User: The target is an IrrE N-terminal-like domain-containing protein from Gammaproteobacteria, possibly just one domain of it. What site does this antibody Fv face?

Target: MLDPRNEAQKVLSRLWCDSQFPVDPVTICKSLGLEVVEMALPDKVSGALIKEAGVDPVIVLHQDDHLNRKRFSCAHELGHYISRIESDNTDKEYEYIDLRGPSASTGEDEEEVFANQFAANLLMPNEEVKRLHRKKVAHFEMAIHFGVSVEALKYKLNALELL

Starting design: VH: QVQLQQSGPRLVRPSQTLSLTCAISGDSVTNKQAAWNWIRQSPSRGLEWLGYTFKGLSWRNDYAVSVKSRITVNPDTSRNQFTLQLNSVTPEDTALYYCARGNVLGPPKYWGQGTLVTVSS VL: QSALTQPASVSGSPGQSITISCTGTSSDVMGGNDVSWYQQHPDKAPKVLLYYVSNRASGVSSRFSGSKSGNTASLTISGLQAEDQADYHCSSLNSSGGTVFGGGTKLTVL

Modelled complex:
Amino acid sequence: MLDPRNEAQKVLSRLWCDSQFPVDPVTICKSLGLEVVEMALPDKVSGALIKEAGVDPVIVLHQDDHLNRKRFSCAHELGHYISRIESDNTDKEYEYIDLRGPSASTGEDEEEVFANQFAANLLMPNEEVKRLHRKKVAHFEMAIHFGVSVEALKYKLNALELL
Amino acid sequence: QVQLQQSGPRLVRPSQTLSLTCAISGDSVTNKQAAWNWIRQSPSRGLEWLGYTFKGLSWRNDYAVSVKSRITVNPDTSRNQFTLQLNSVTPEDTALYYCARGNVLGPPKYWGQGTLVTVSS
Amino acid sequence: QSALTQPASVSGSPGQSITISCTGTSSDVMGGNDVSWYQQHPDKAPKVLLYYVSNRASGVSSRFSGSKSGNTASLTISGLQAEDQADYHCSSLNSSGGTVFGGGTKLTVL
């Protein structure tokens, strides 16, 4: 079973070179052969990952989302892609359509949990969060450092029991 | 289905360069989801990963510390293959050499048939 | 010396279960879950059995299972059969992202 933290760390070390914040998920996606496009989407859709046989996968982001939301959505869709390319079935068709809100997915709860946890760990690696917390960096400065919303950062801090 | 076919000389003299080729069918050497590996096996050291190349935004390589100063792994996109060069070989480089394809984030999965290379005068 | 230590040999009788260990010499080698196991019969290339500690590759019997605790991964073969007689190799990633293999284990089926 894939561990989203471990997978995010592997991606950072191999594809991002471990050196810079904020992490740019679009650059990582392009180095894996993913196209990332922005489009007008229905208001209820925040992003998608689409793969057709014999064609490079495409991540679709909502063009009107805030930059930090687009970054998280891109990392989330990358999580879906990572789980697929580490399986034995590398060219099968698939699609993930992500809806806004906390109860958007049914029947895919484990895949969505993985993708969310992967995105959070890709953008906010535990050791960097802990480092900035020990230095008493203000939460808004931490959020700017990672390129995430303050809400996402607070969720991450709570998950690490760092208040 | 991915298949890897190896070729190259089986005898190399000490101090010369060992060159092996791995031809790919069922995939492209430019596949951004794939990493193209060389591994060798000897009775004294078992399996030993030597290095890989893969096509990210540019071609990237990583090599085992033990051979890093002597090794090069090169893609050949026009022939859909990749090569191993190991410079300044000694009898300690005598081994069964494998090429292998894995995904860029996973273990080597598809292996070539192996090429036994003897380094001796 | 490999940074991953396996026993040189193990043996078992048909129907028994056996376990092969793979221990990293430091947390830098076995800190993650990128542990794979390979089966290699004489004169054949290695064949992947397990990846990510416990995931079976396509077509691999459920008699093969894997686990990891701390710096030690384990391959367990239940219901041992004559065709299981082979060399078994573990692999992991080191802290630099390079692949490391264990020294290998020869399994003899008695």

Advisor: The site is mostly helical. It draws on target residues from M1 to W16, T27 to G33, and Y81 to D88, mixing charged and hydrophobic side chains. Numbering is sequential along each chain, including the binder's VH and VL. All structures and binding effects here come from a computer model and are not measurements. Each round compares a replacement with the incumbent, the best design so far.

User: Round 1 is VH L105R, in CDR-H3. How does it fare?

Advisor: It is predicted to impair binding. VH L105 nestles against target K10, V11 and I82, and its backbone hydrogen-bonds to K10. The arginine variant has no reliable pose, but a positive charge probably suits neither the hydrophobic patch nor the lysine beside it.

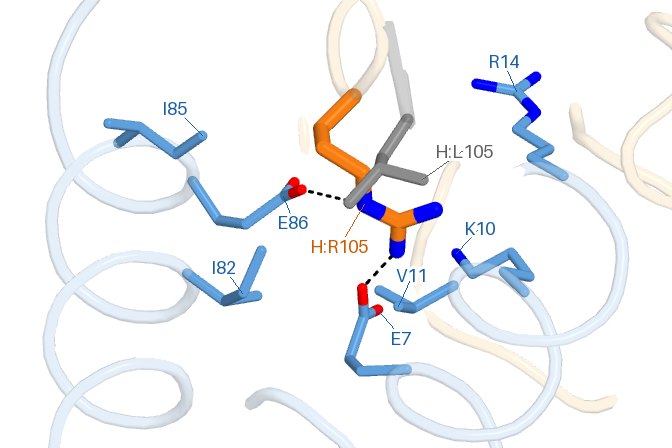
VH L105R near target K10, V11 and I82, with the old side chain gray, the new one orange and target residues blue. These views use one predicted model apiece and draw its polar contacts as dashes; a bond that most other predictions lack is treated as absent in the text.

User: What about VH G56L, in CDR-H2?

Advisor: This comes out behind in the prediction. The glycine only grazes target S31, and the leucine's placement is uncertain. The loop may lack room for a side chain, or need a backbone shape that glycine adopts easily.

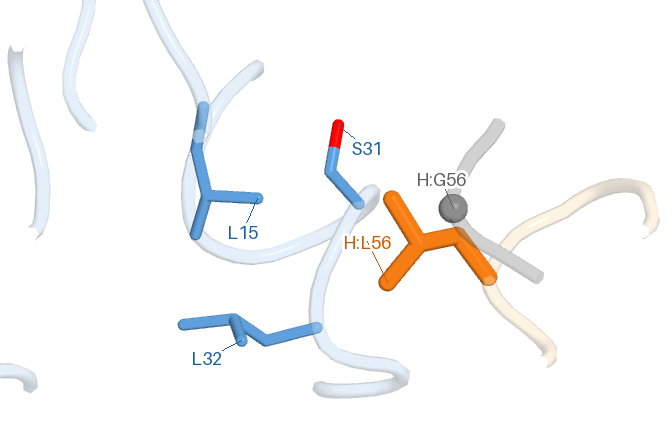
VH G56L with target L15, S31 and L32.

User: And next door, VH L57Y?

Advisor: The variant is expected to be a weaker binder. VH L57 rests against target K30 and S31. The model cannot place the tyrosine with confidence; a rigid ring may fit this helix surface less well than leucine does.

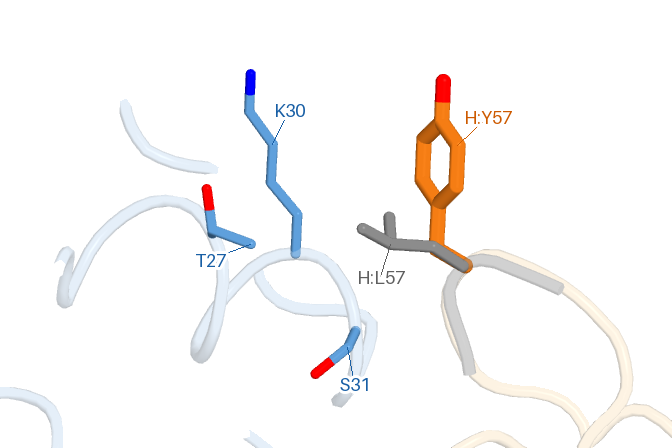
VH L57Y laid onto the earlier design's pose, beside target T27, K30 and S31.

User: What does VH R60E do, also in CDR-H2?

Advisor: It is computed to be unfavorable. VH R60 hydrogen-bonds to the backbone of target R14. No dependable pose emerges for glutamate, but it cannot donate a hydrogen bond to a backbone carbonyl, which may explain the loss.

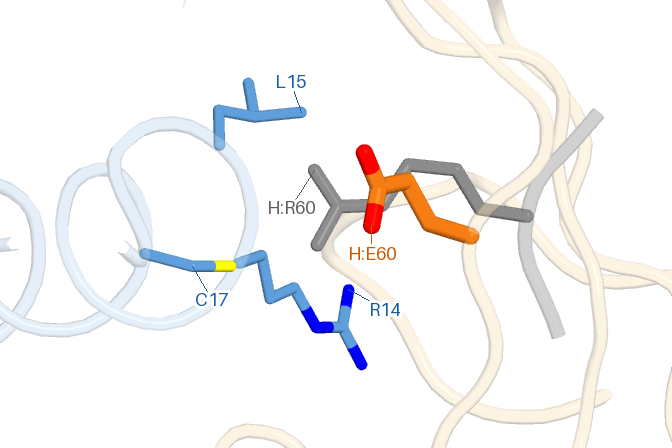
VH R60E with target R14, L15 and C17.

User: Round 5 is VH L57W. What happens?

Advisor: Tryptophan is predicted to destabilize the complex. Whether it keeps leucine's packing on target K30 and S31 is unclear, since its pose is unresolved. Together with the tyrosine result, this suggests that large aromatics fit poorly here.

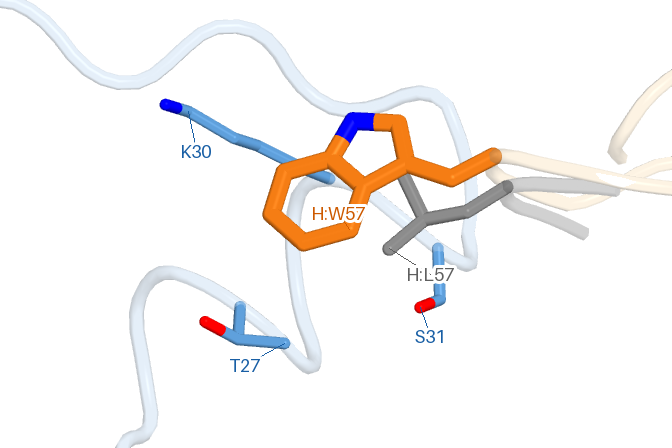
VH L57W with target T27, K30 and S31.

User: How about VH G56Y?

Advisor: It comes out behind in the prediction, so the starting design remains the incumbent. Glycine's faint contact with target S31 gives way to an uncertain arrangement. As with leucine, crowding or backbone strain is a plausible cause.

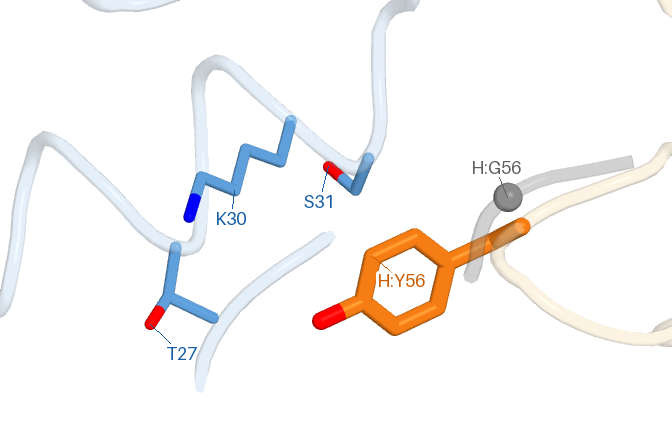
VH G56Y with target T27, K30 and S31.

User: And VH K55L, in the same loop?

Advisor: This replacement is predicted to improve binding and is carried forward in a new incumbent. Both lysine and leucine merely brush target S31, so the contacts do not explain the gain.

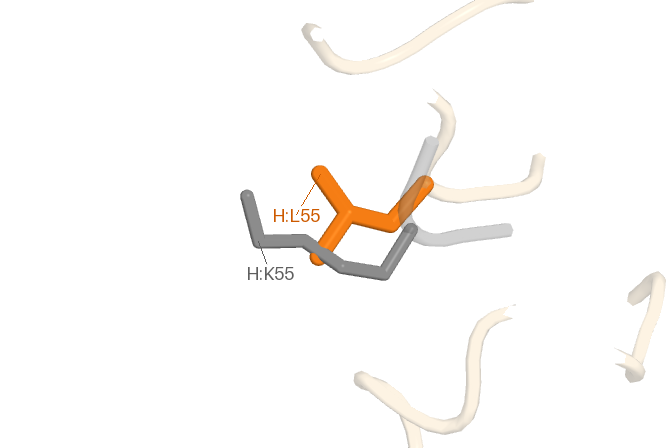
VH K55L, with no target residue close enough to be drawn.

User: What does VL G31K do, in CDR-L1?

Advisor: Predicted binding is about unchanged, and the incumbent stays. Glycine skims target N6, while lysine makes no lasting target contact and perhaps points into solvent.

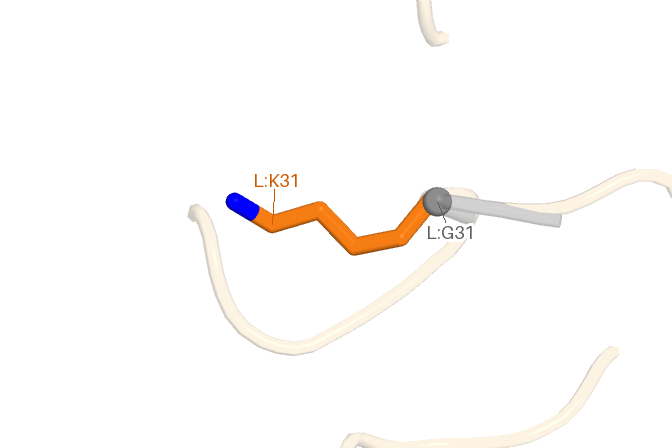
VL G31K, with no target residue near enough to show.

User: Round 9 is VH Y52D, in CDR-H2. What is the result?

Advisor: It is computed to be favorable and joins VH K55L in the incumbent. Tyrosine's hydrogen bond to target R14 becomes a salt bridge from aspartate. VH D62, in the framework, also gains a salt bridge to that arginine, and VH L105 now packs against it.

In exchange, VH F54 loses its packing on target L15, VH L105 leaves target I82, and VH N103 loses its hydrogen bond to the backbone of target I85. Negative charge suits an arginine, but the gain may reflect this whole rearrangement.

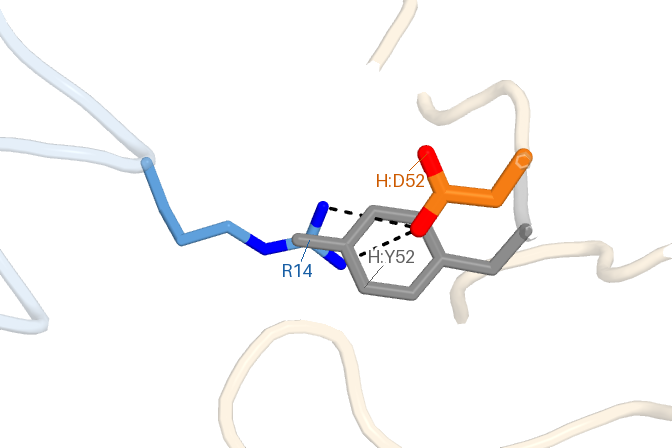
VH Y52D with target R14.

User: What about VH R60K?

Advisor: It comes out level in the prediction, so the incumbent keeps arginine. Lysine makes the same hydrogen bond to the backbone of target R14. Set beside the glutamate result, this suggests that the position needs a positively charged donor, and either will do.

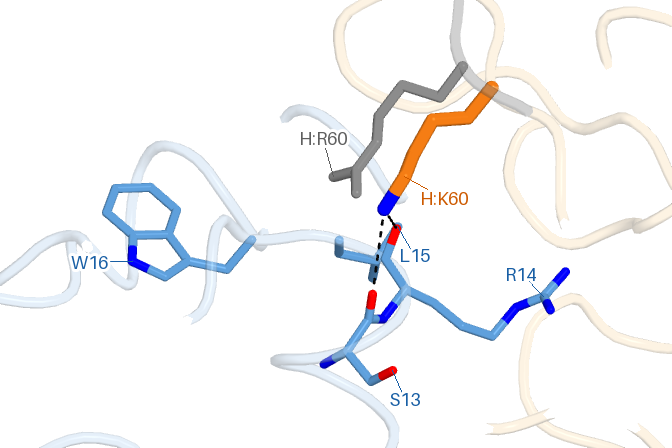
VH R60K with target S13, R14, L15 and W16.

User: And VL G97F, in CDR-L3?

Advisor: Phenylalanine is predicted to stabilize the complex and enters the incumbent. By this stage the glycine hardly reaches target R14, whereas the ring packs against it. VL S95 also gains packing on target Q9, while VL D34 stops packing on target K10. The ring probably helps by covering helix surface that glycine leaves open.

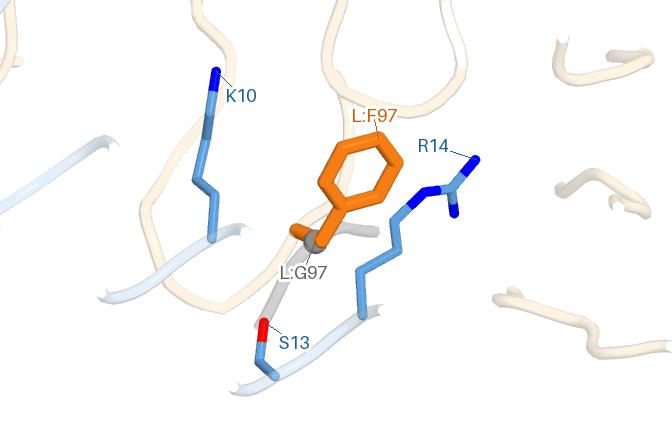
VL G97F with target K10, S13 and R14.

User: How does VL S95T fare, in that same loop?

Advisor: It is computed to be neutral and is not kept. Both residues pack on target Q9 and hydrogen-bond through their backbone to target S13. Threonine also reaches target N6, to no evident benefit.

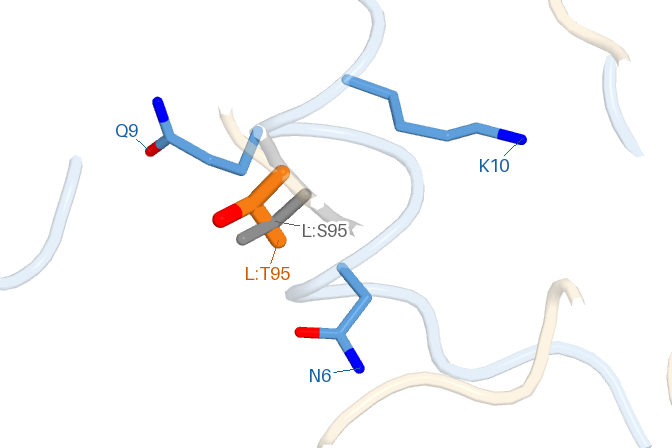
VL S95T with target N6, Q9 and K10.

User: Round 13 is VL G98Q, also in CDR-L3. What happens?

Advisor: The variant is expected to be a stronger binder and becomes the incumbent. Neither residue holds a steady contact with the target, so the effect is probably indirect, perhaps through loop shape. VL F97 shifts its packing from target R14 to Q9, which VL S95 vacates. VH V104 now packs on target R14, and VL Y51 gains a hydrogen bond to the backbone of target E86.

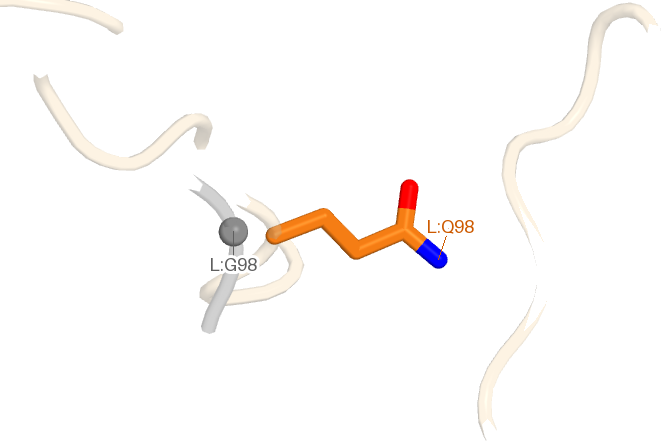
VL G98Q, with no target residue within drawing distance.

User: What about VL S58Y, in CDR-L2?

Advisor: Binding is predicted to stay about the same, so serine remains. VL S58 packs on target D88 and hydrogen-bonds to it through the backbone. Tyrosine only grazes that aspartate, and VH L105 loses its packing on target I85. The contacts do not explain why these losses cost so little.

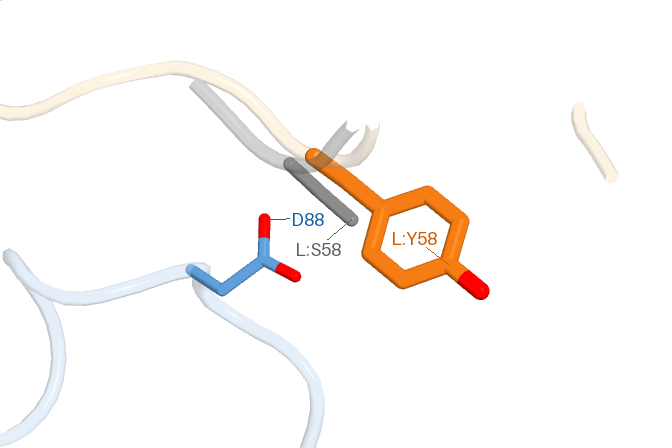
VL S58Y with target D88.

User: And VH D52Y, which restores the starting residue?

Advisor: It roughly ties with the incumbent in the prediction, and aspartate stays. The salt bridge to target R14 reverts to a hydrogen bond, and that arginine also loses its salt bridge with VH D62 and its packing with VH F54 and V104. Meanwhile VH F54 regains target L15, and VL Y52 gains hydrogen bonds to target K10 and E86. These may compensate, so aspartate's earlier advantage seems to depend on the surrounding sequence.

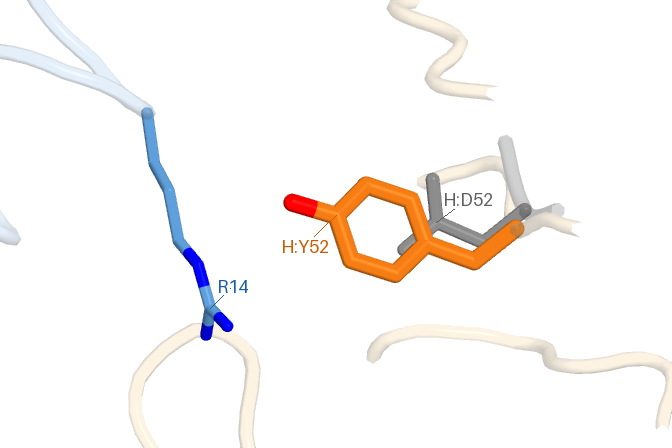
VH D52Y with target R14.

User: Which design ranks highest overall?

Advisor: The one carrying VH K55L and Y52D with VL G97F and G98Q. It comes out far ahead of the start in the prediction, with a confidently modelled interface.

Final design: VH: QVQLQQSGPRLVRPSQTLSLTCAISGDSVTNKQAAWNWIRQSPSRGLEWLGDTFLGLSWRNDYAVSVKSRITVNPDTSRNQFTLQLNSVTPEDTALYYCARGNVLGPPKYWGQGTLVTVSS VL: QSALTQPASVSGSPGQSITISCTGTSSDVMGGNDVSWYQQHPDKAPKVLLYYVSNRASGVSSRFSGSKSGNTASLTISGLQAEDQADYHCSSLNSSFQTVFGGGTKLTVL

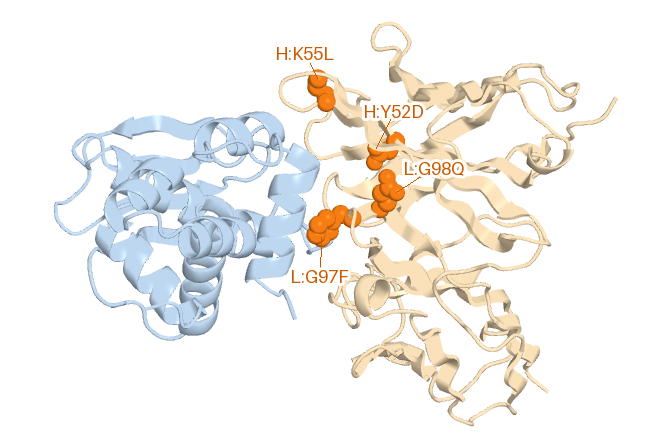
The whole final complex, with the target pale blue, the binder pale orange and side chains that differ from the start as orange spheres.

User: What does this target want from a binder?

Advisor: The predictions favor surrounding target R14. VH D52 and D62 pair with its charge, although tyrosine does about as well at VH 52 in the final background. VH F54, V104 and L105 pack against it, and arginine or lysine at VH 60 bonds to its backbone.

They also favor leucine at VH 105, against target V11 and I85, leucine at VH 57, against target T27, K30 and S31, and phenylalanine at VL 97, over target Q9, K10 and S13. Leucine at VH 55 and glutamine at VL 98 are preferred despite little or no direct contact. Modelled salt bridges join VL D34 to target K10 and VH K109 to target D88, though no round tests them.

The predictions argue against arginine at VH 105, glutamate at VH 60, large aromatics at VH 57, and bulky replacements for VH G56.